The target is a bacterial acyl carrier protein.

Target sequence: MSDLKYELKKLIIEECEKDCKIEDIKDDEPLFGPDSVLELDSMDALQISMAIHKKYGLKTTDSKELRKIMESINTMEEYLRNNA

Starting nanobody, numbered sequentially along the chain: EVQLVESGGGVVQPGGSLRLSCAASGFTSDKDANYWYRQAAGIERELIAYIFSNGRTDYVDSVKGRFTISRDNSENTMYLQMNSLRAEDTGLYYCARLDVEKFLDPDDDGDAYHWGQGTLVTVSS

Predicted structure:
Amino acid sequence: MSDLKYELKKLIIEECEKDCKIEDIKDDEPLFGPDSVLELDSMDALQISMAIHKKYGLKTTDSKELRKIMESINTMEEYLRNNA
Amino acid sequence: EVQLVESGGGVVQPGGSLRLSCAASGFTSDKDANYWYRQAAGIERELIAYIFSNGRTDYVDSVKGRFTISRDNSENTMYLQMNSLRAEDTGLYYCARLDVEKFLDPDDDGDAYHWGQGTLVTVSS
């Protein structure tokens, strides 16, 4: 995994069909909610979680845990490095 | 009170077919995600297929082309048609449903995922 953050940003753009560049996604910014640049909604979050499950084997079905994992690129990377 | 009830499991020979049902009750949101999982003895629960309220479906590679997920919104029921069954498909099959709007609600202390109790599928000659 030479650049997991880059791969995660690419996955998000592709799954949610966003018209933005990878460099437009900051590592520590919220991915969801009114303060986020992308303003991903709940359906987008589910699509991303399924893509991560398929590609990296994200195993949790606990919604509170998923919300914490998916808060930012940084939190997603941390989880995947510790559990994938 | 929300409930999911699976049915349709049983014993079938290799190459056979089964149709699983998941009846849902007590759900009020029209934004949801529905899943089929399975669990064989000694291994962790595996997602096999999903269908979202927006119409998106997908399958894991091991079942793609053999299993079909569908839903009947008028009866609030989800189905899994399983064809060309193999011994490795043996396991306990669970349906699950997620209230999509609860998934991102930081104030919701409840679990947004709801699970059935499972229906057993045995593929054996």

All structures here are predicted, and each verdict on binding is computed from their interfaces rather than measured.

## Candidate 1: position 109

D109->N, in CDR3, is predicted to make the nanobody neither a tighter nor a looser binder than the starting sequence. Aspartate and asparagine both only graze target K64, so the charge appears to contribute little in this pose. The starting design remains the parent sequence.

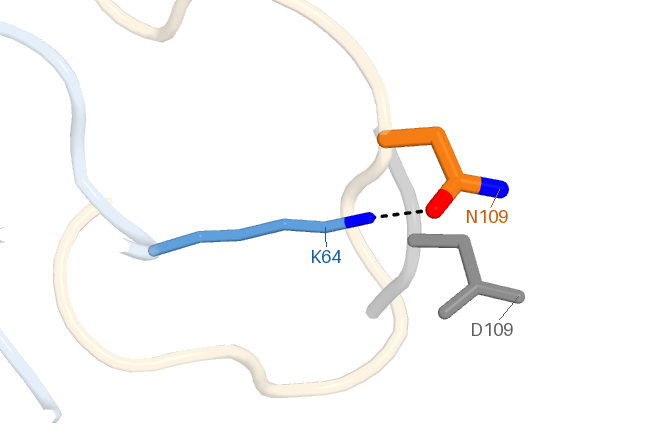
D109->N near target K64, with the old side chain in gray, the new one in orange and target residues in blue. These views use one predicted model apiece and draw its polar contacts as dashes; a bond that most other predictions lack is treated as absent in the text.

## Candidate 2: positions 53 and 109

Once S53->N and D109->S are introduced, the modelled interaction persists essentially unaltered. CDR2 position 53 stays at the fringe of target M43. Binder S109 gains a backbone hydrogen bond to target K64, but with no net benefit, and neither change is kept.

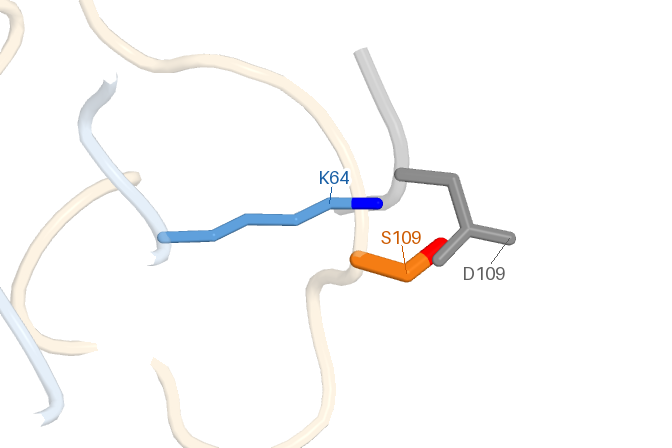
D109->S beside target K64.

## Candidate 3: positions 58, 100 and 103

With D58->A, V100->I and F103->D, the predicted association deteriorates, and no reliable pose emerges. In the parent sequence, D58 forms a salt bridge with target K54, V100 rests on target S42, M43 and L46, and F103 covers target A45, L46, S63 and L66. A carboxylate probably suits that largely nonpolar patch poorly, though any of the changes could contribute.

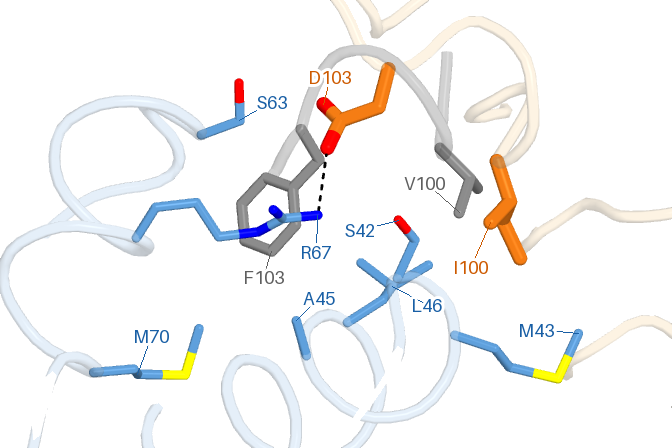
F103->D and V100->I with target S42, M43, A45, L46 and S63.

## Candidate 4: positions 58, 101 and 103

The variant assessed here carries D58->F, E101->D and F103->P, and its computed binding is weaker than that of the parent sequence. It has no dependable pose. Binder E101 has no stable contact to lose, so the missing salt bridge at 58 and aromatic ring at 103 are the likelier causes.

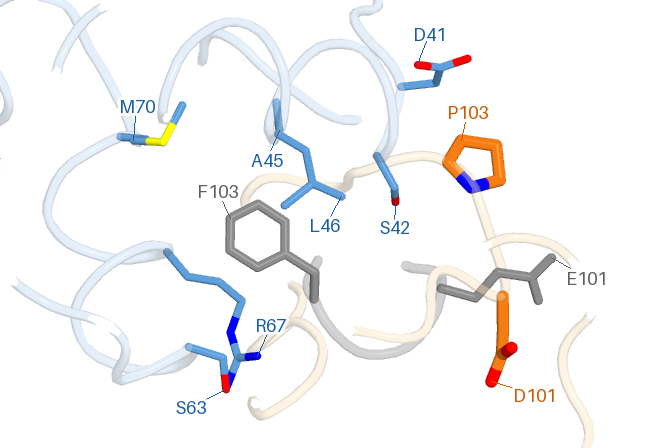
F103->P and E101->D laid onto the parent pose, near target D41, S42, L46 and R67.

## Candidate 5: positions 35 and 108

For Y35->R with D108->K, the prediction is that the nanobody binds worse. In the parent sequence, Y35 of CDR1 lies against target M50, and D108 makes a backbone hydrogen bond to target R67. Positive charges may be unwelcome beside a methionine and an arginine, but the variant's placement is too uncertain to confirm this.

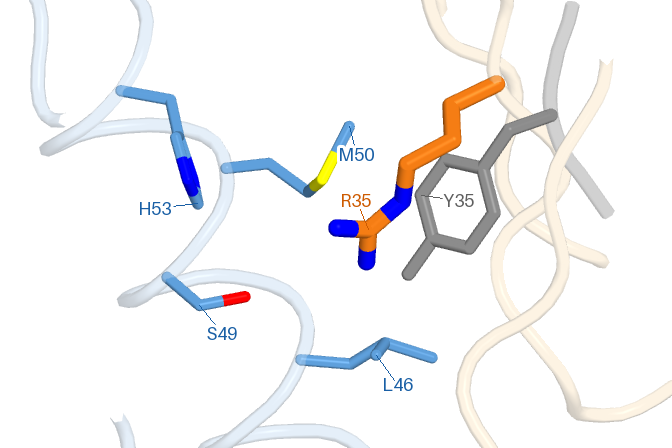
Y35->R with target L46, S49, M50 and H53.

## Candidate 6: position 35

Y35->W is expected to leave binding neither tighter nor looser. The indole keeps the contact with target M50 and reaches target L46, while binder L47 loses target H53. A larger aromatic seems to fit without adding much, and Y35 stays.

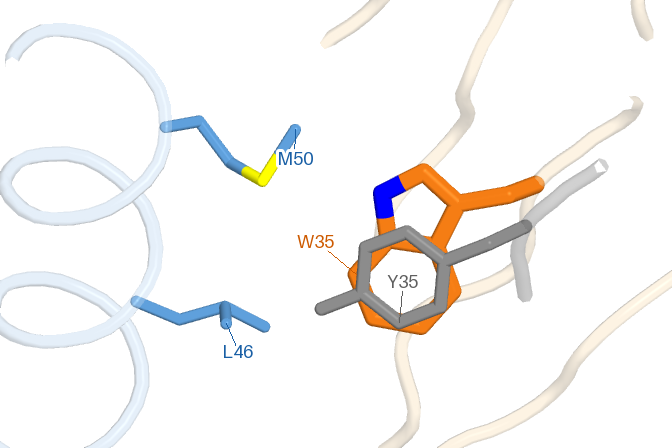
Y35->W against target L46 and M50.

## Candidate 7: position 58

Once D58->I is introduced, the predicted interaction weakens, and the complex cannot be placed with confidence. Isoleucine cannot form the salt bridge to target K54. The cost may come from the lost charge, from putting a branched hydrophobic group beside lysine, or from both.

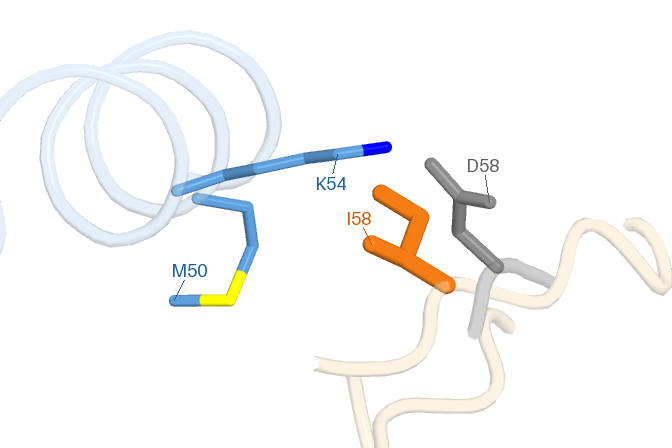
D58->I near target M50 and K54.

## Candidate 8: position 103

With F103->W, the modelled association improves. Tryptophan retains the packing against target A45, L46, S63 and L66 and the backbone hydrogen bond to target R67. It also reaches target M70 and hydrogen-bonds to the backbone of target S63. The indole plausibly suits this helical surface because it offers a broader nonpolar face and an NH donor that phenylalanine lacks. This candidate becomes the parent sequence.

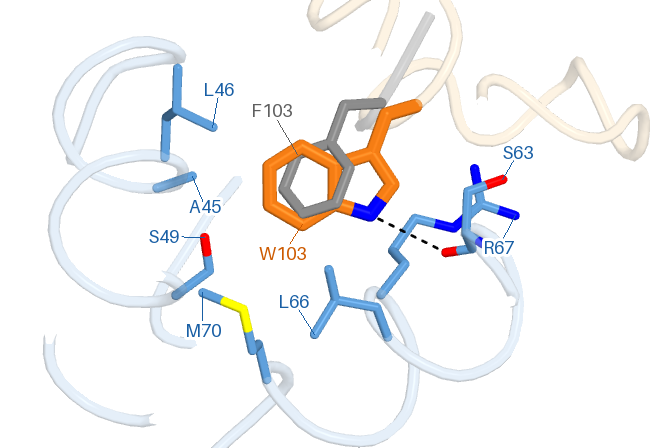
F103->W among target A45, L46, S63, L66, R67 and M70.

## Candidate 9: positions 52 and 103

This variant combines F52->V and W103->E, and its predicted binding is far weaker than that of the parent sequence. No trustworthy pose is found. The changes remove both the CDR2 ring lying across target L46, Q47 and M50 and the CDR3 indole. A small valine and a charged glutamate probably cannot cover the same hydrophobic surface.

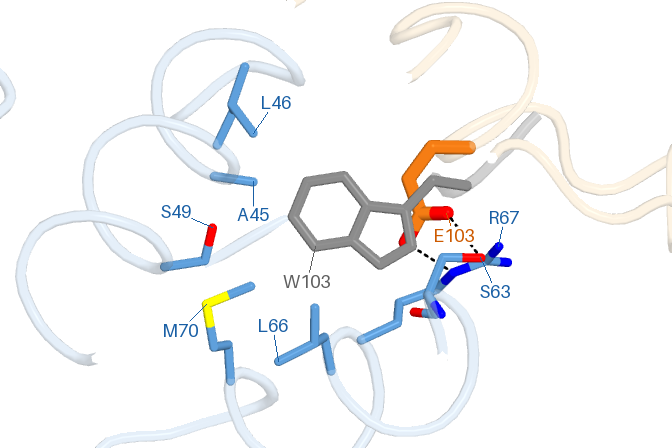
W103->E with target A45, L46, S63, L66 and M70.

## Candidate 10: positions 33, 56 and 112

The computed verdict on A33->F, R56->T and A112->N is that the nanobody binds far worse. Beforehand, binder A33 touches target L46, binder R56 skims target E15 and Q47, and binder A112 makes a backbone hydrogen bond to target S63. Crowding at either alanine site is plausible, but without a credible pose the cause stays open.

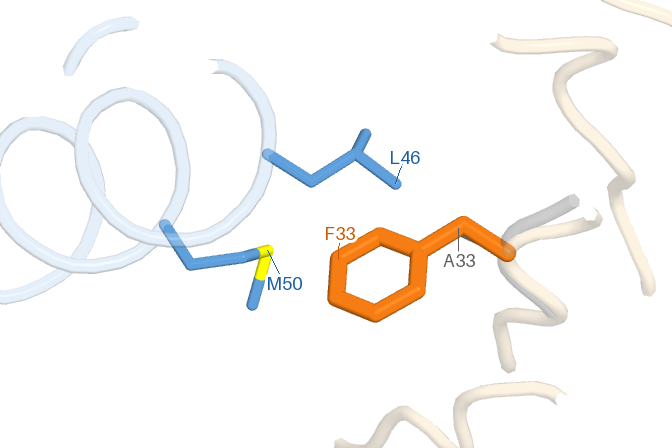
A33->F near target L46 and M50.

## Candidate 11: position 105

D105->N likely makes the nanobody a looser binder in the prediction. The backbone hydrogen bond from this CDR3 position to target R67 fades to a marginal contact. Binder W103 also loses target M70 and its hydrogen bond to target S63, which suggests an indirect cost through the seating of the loop.

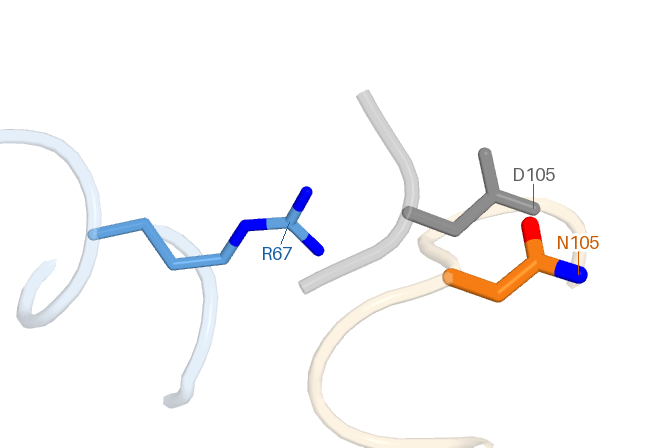
D105->N beside target R67.

## Candidate 12: position 105 again

Once D105->L is introduced, the computed interaction stays about the same. Leucine also gives up the bond to target R67, so that loss alone cannot explain the asparagine result. Here binder W103 keeps its contacts and binder V100 adds a backbone hydrogen bond to target S42, which may account for the difference. The change is not kept.

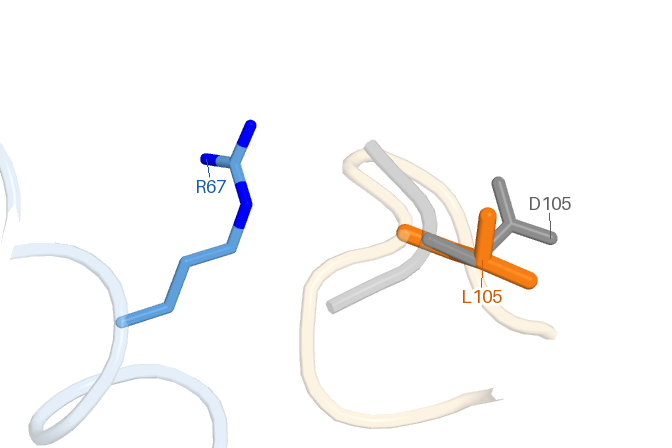
D105->L beside target R67.

## Candidate 13: positions 50 and 56

With Y50->V and R56->K, both in CDR2, the predicted association improves greatly. Where arginine only brushes target E15 and Q47, lysine forms a salt bridge with E17 in a target loop. Valine touches target M50 as tyrosine does, and binder D58 now contacts that methionine while binder Y35 leaves it. The new charge pair is an appealing explanation, but neither change is tested alone. Both enter the parent sequence.

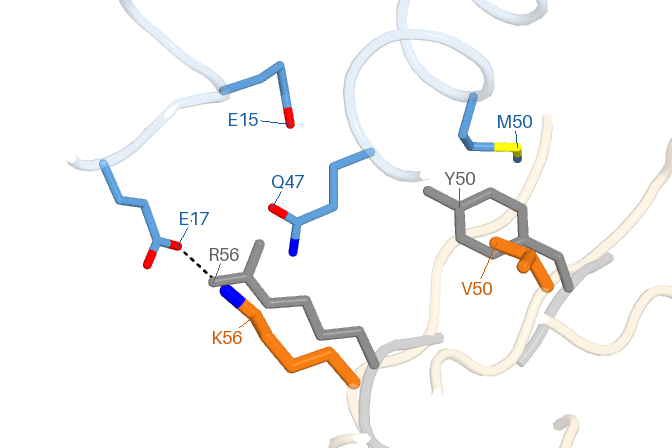
R56->K and Y50->V with target E15, E17, Q47 and M50.

## Candidate 14: positions 106 and 109

Under assessment is P106->S with D109->P, and modelled binding is far weaker than that of the parent sequence. Binder position 106 leaves target P34 for glancing contacts with target S63, K64 and R67. Position 109 trades a backbone hydrogen bond to target K64 for packing against target S63. The pose shifts, perhaps because relocating a proline alters which shapes CDR3 can adopt.

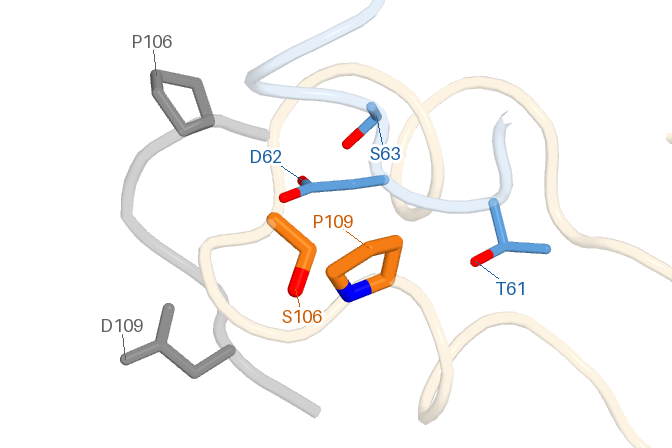
D109->P and P106->S near target T61, D62 and S63, with the old binder laid onto the new pose.

## Candidate 15: positions 50, 104 and 105

Taken together, V50->Y, L104->W and D105->N give a nanobody predicted to bind better. Leucine at 104 touches only target S42 and A45, whereas tryptophan adds target F32, S63, L66, R67 and M70, plus a backbone hydrogen bond to R67. Binder position 50 stays on target M50, and position 105 has no lasting contact before or after.

The pose shifts, pairing binder K31 with target D41 and taking framework L47 off the target. The indole's broad coverage probably helps, though its share is not isolated. All three changes pass into the parent sequence.

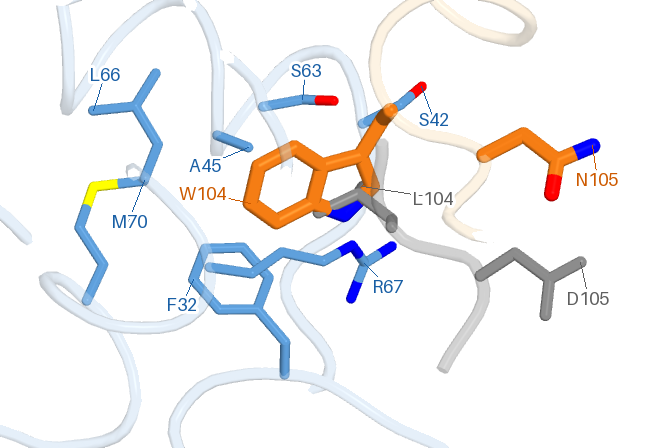
L104->W and D105->N with target F32, S42, A45, L66, R67 and M70.

## Candidate 16: positions 50 and 58

Y50->W with D58->G is expected to make binding neither tighter nor looser. Tryptophan keeps the contact with target M50, while glycine drops the salt bridge to target K54. Either that bridge is dispensable in this pose or the larger ring compensates. The parent sequence stands.

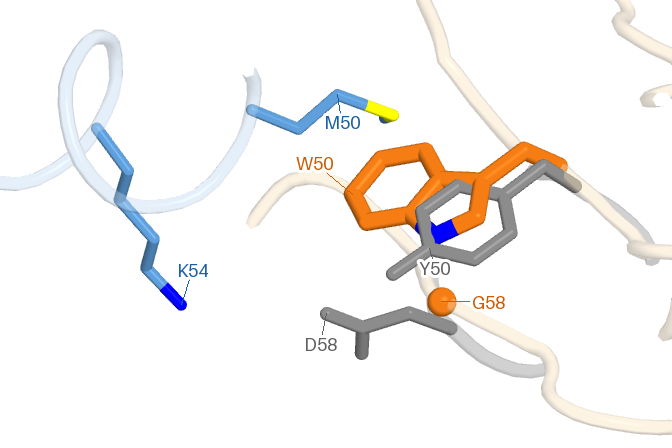
Y50->W and D58->G beside target M50 and K54.

## Candidate 17: position 103

Once W103->Y is introduced, the modelled interaction weakens. Tyrosine preserves the hydrogen bonds to target T61 and S63 but no longer packs against target A45, L46 or L66. Neighbouring binder W104 also slips off target F32 and M70. The indole's nonpolar area therefore seems to matter beyond its hydrogen bonding.

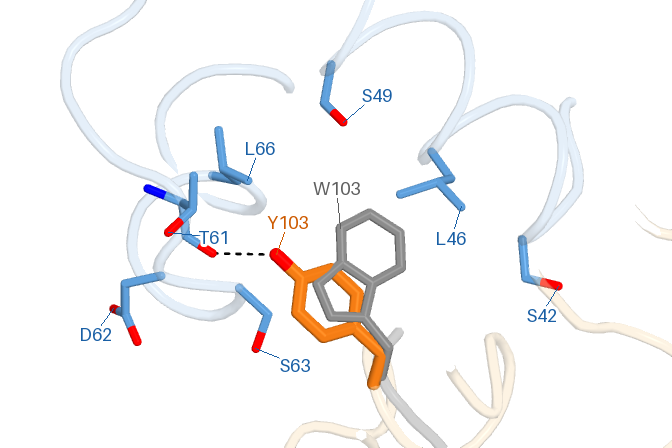
W103->Y with target L46, T61, S63 and L66.

## Candidate 18: positions 58, 100 and 109

With D58->G, V100->P and D109->L, the computed association deteriorates. The binder's salt bridges to target K54 and K64 disappear along with the aspartates. Proline at 100 keeps target S42 and M43 but misses target L46. Lost charge pairing, thinner packing and a constrained backbone could each contribute.

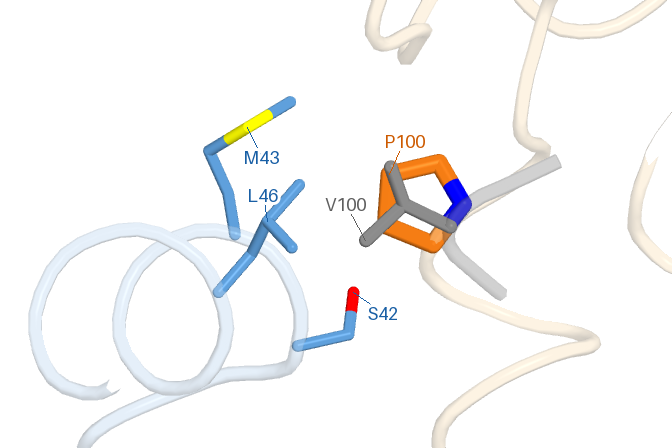
V100->P against target S42, M43 and L46.

## Candidate 19: positions 104 and 113

Here the variant carries W104->F and Y113->F, and its predicted binding is far weaker than that of the parent sequence. Phenylalanine at 104 holds target F32, S42, A45 and R67 but falls short of target S63, L66 and M70. Binder position 113 loses only a faint contact with target T61. The smaller ring at 104 is thus the likelier cause, although the two changes are not separated.

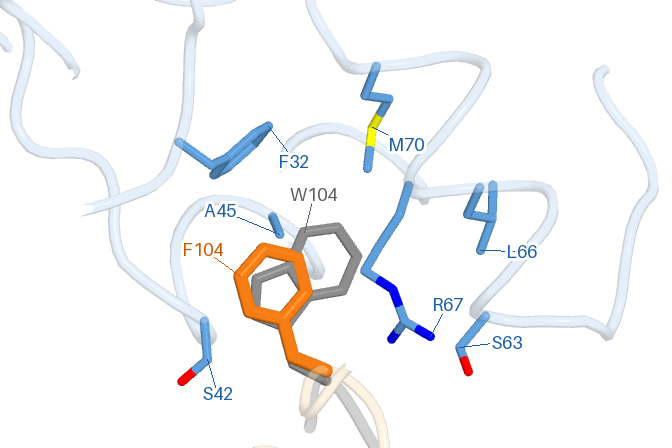
W104->F among target F32, S42, A45, S63, L66, R67 and M70.

## What the predictions favor

The best design overall is candidate 15: EVQLVESGGGVVQPGGSLRLSCAASGFTSDKDANYWYRQAAGIERELIAYIFSNGKTDYVDSVKGRFTISRDNSENTMYLQMNSLRAEDTGLYYCARLDVEKWWNPDDDGDAYHWGQGTLVTVSS

It differs from the start by R56->K, F103->W, L104->W and D105->N, with position 50 back at tyrosine. Its predicted binding is far better than that of the starting nanobody, and confidence in the modelled interface is moderate.

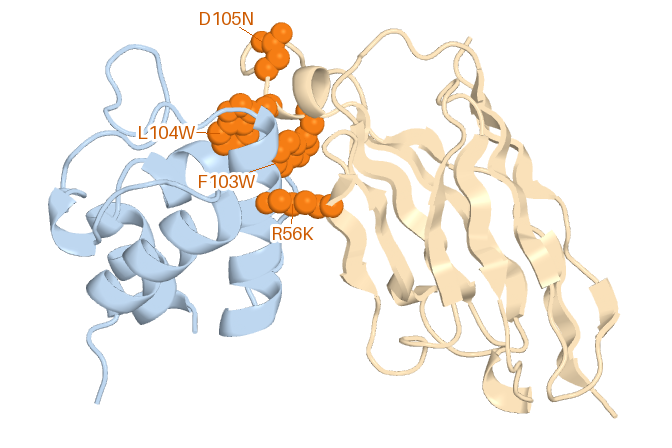
The final complex, with the target in pale blue, the binder in pale orange and side chains that differ from the start as orange spheres.

Above all, the predictions favor adjacent tryptophans at binder positions 103 and 104, spread over target F32, A45, L46, L66 and M70 and hydrogen-bonded around target T61, S63 and R67. Binder F52, L98 and V100 extend the nonpolar cover across target M43, L46 and M50. Position 50 reaches target M50 as valine, tyrosine or tryptophan, so its size appears flexible.

Around this core, the favored design pairs opposite charges: binder K56 with target E17, binder K31 with target D41, binder D58 with target K54, and binder D109 with target K64. Their individual worth is less certain, since glycine at 58 is tolerated alongside W50. Binder N105 is not a demonstrated asset, as it is unfavorable when tried alone.

The predictions argue against smaller rings at 103 and isoleucine at 58. With less certainty, because the changes come in combinations, they also disfavor acids at 103, smaller side chains at 52 or 104, bulk at 33, positive charges at 35 and 108, and new prolines in CDR3.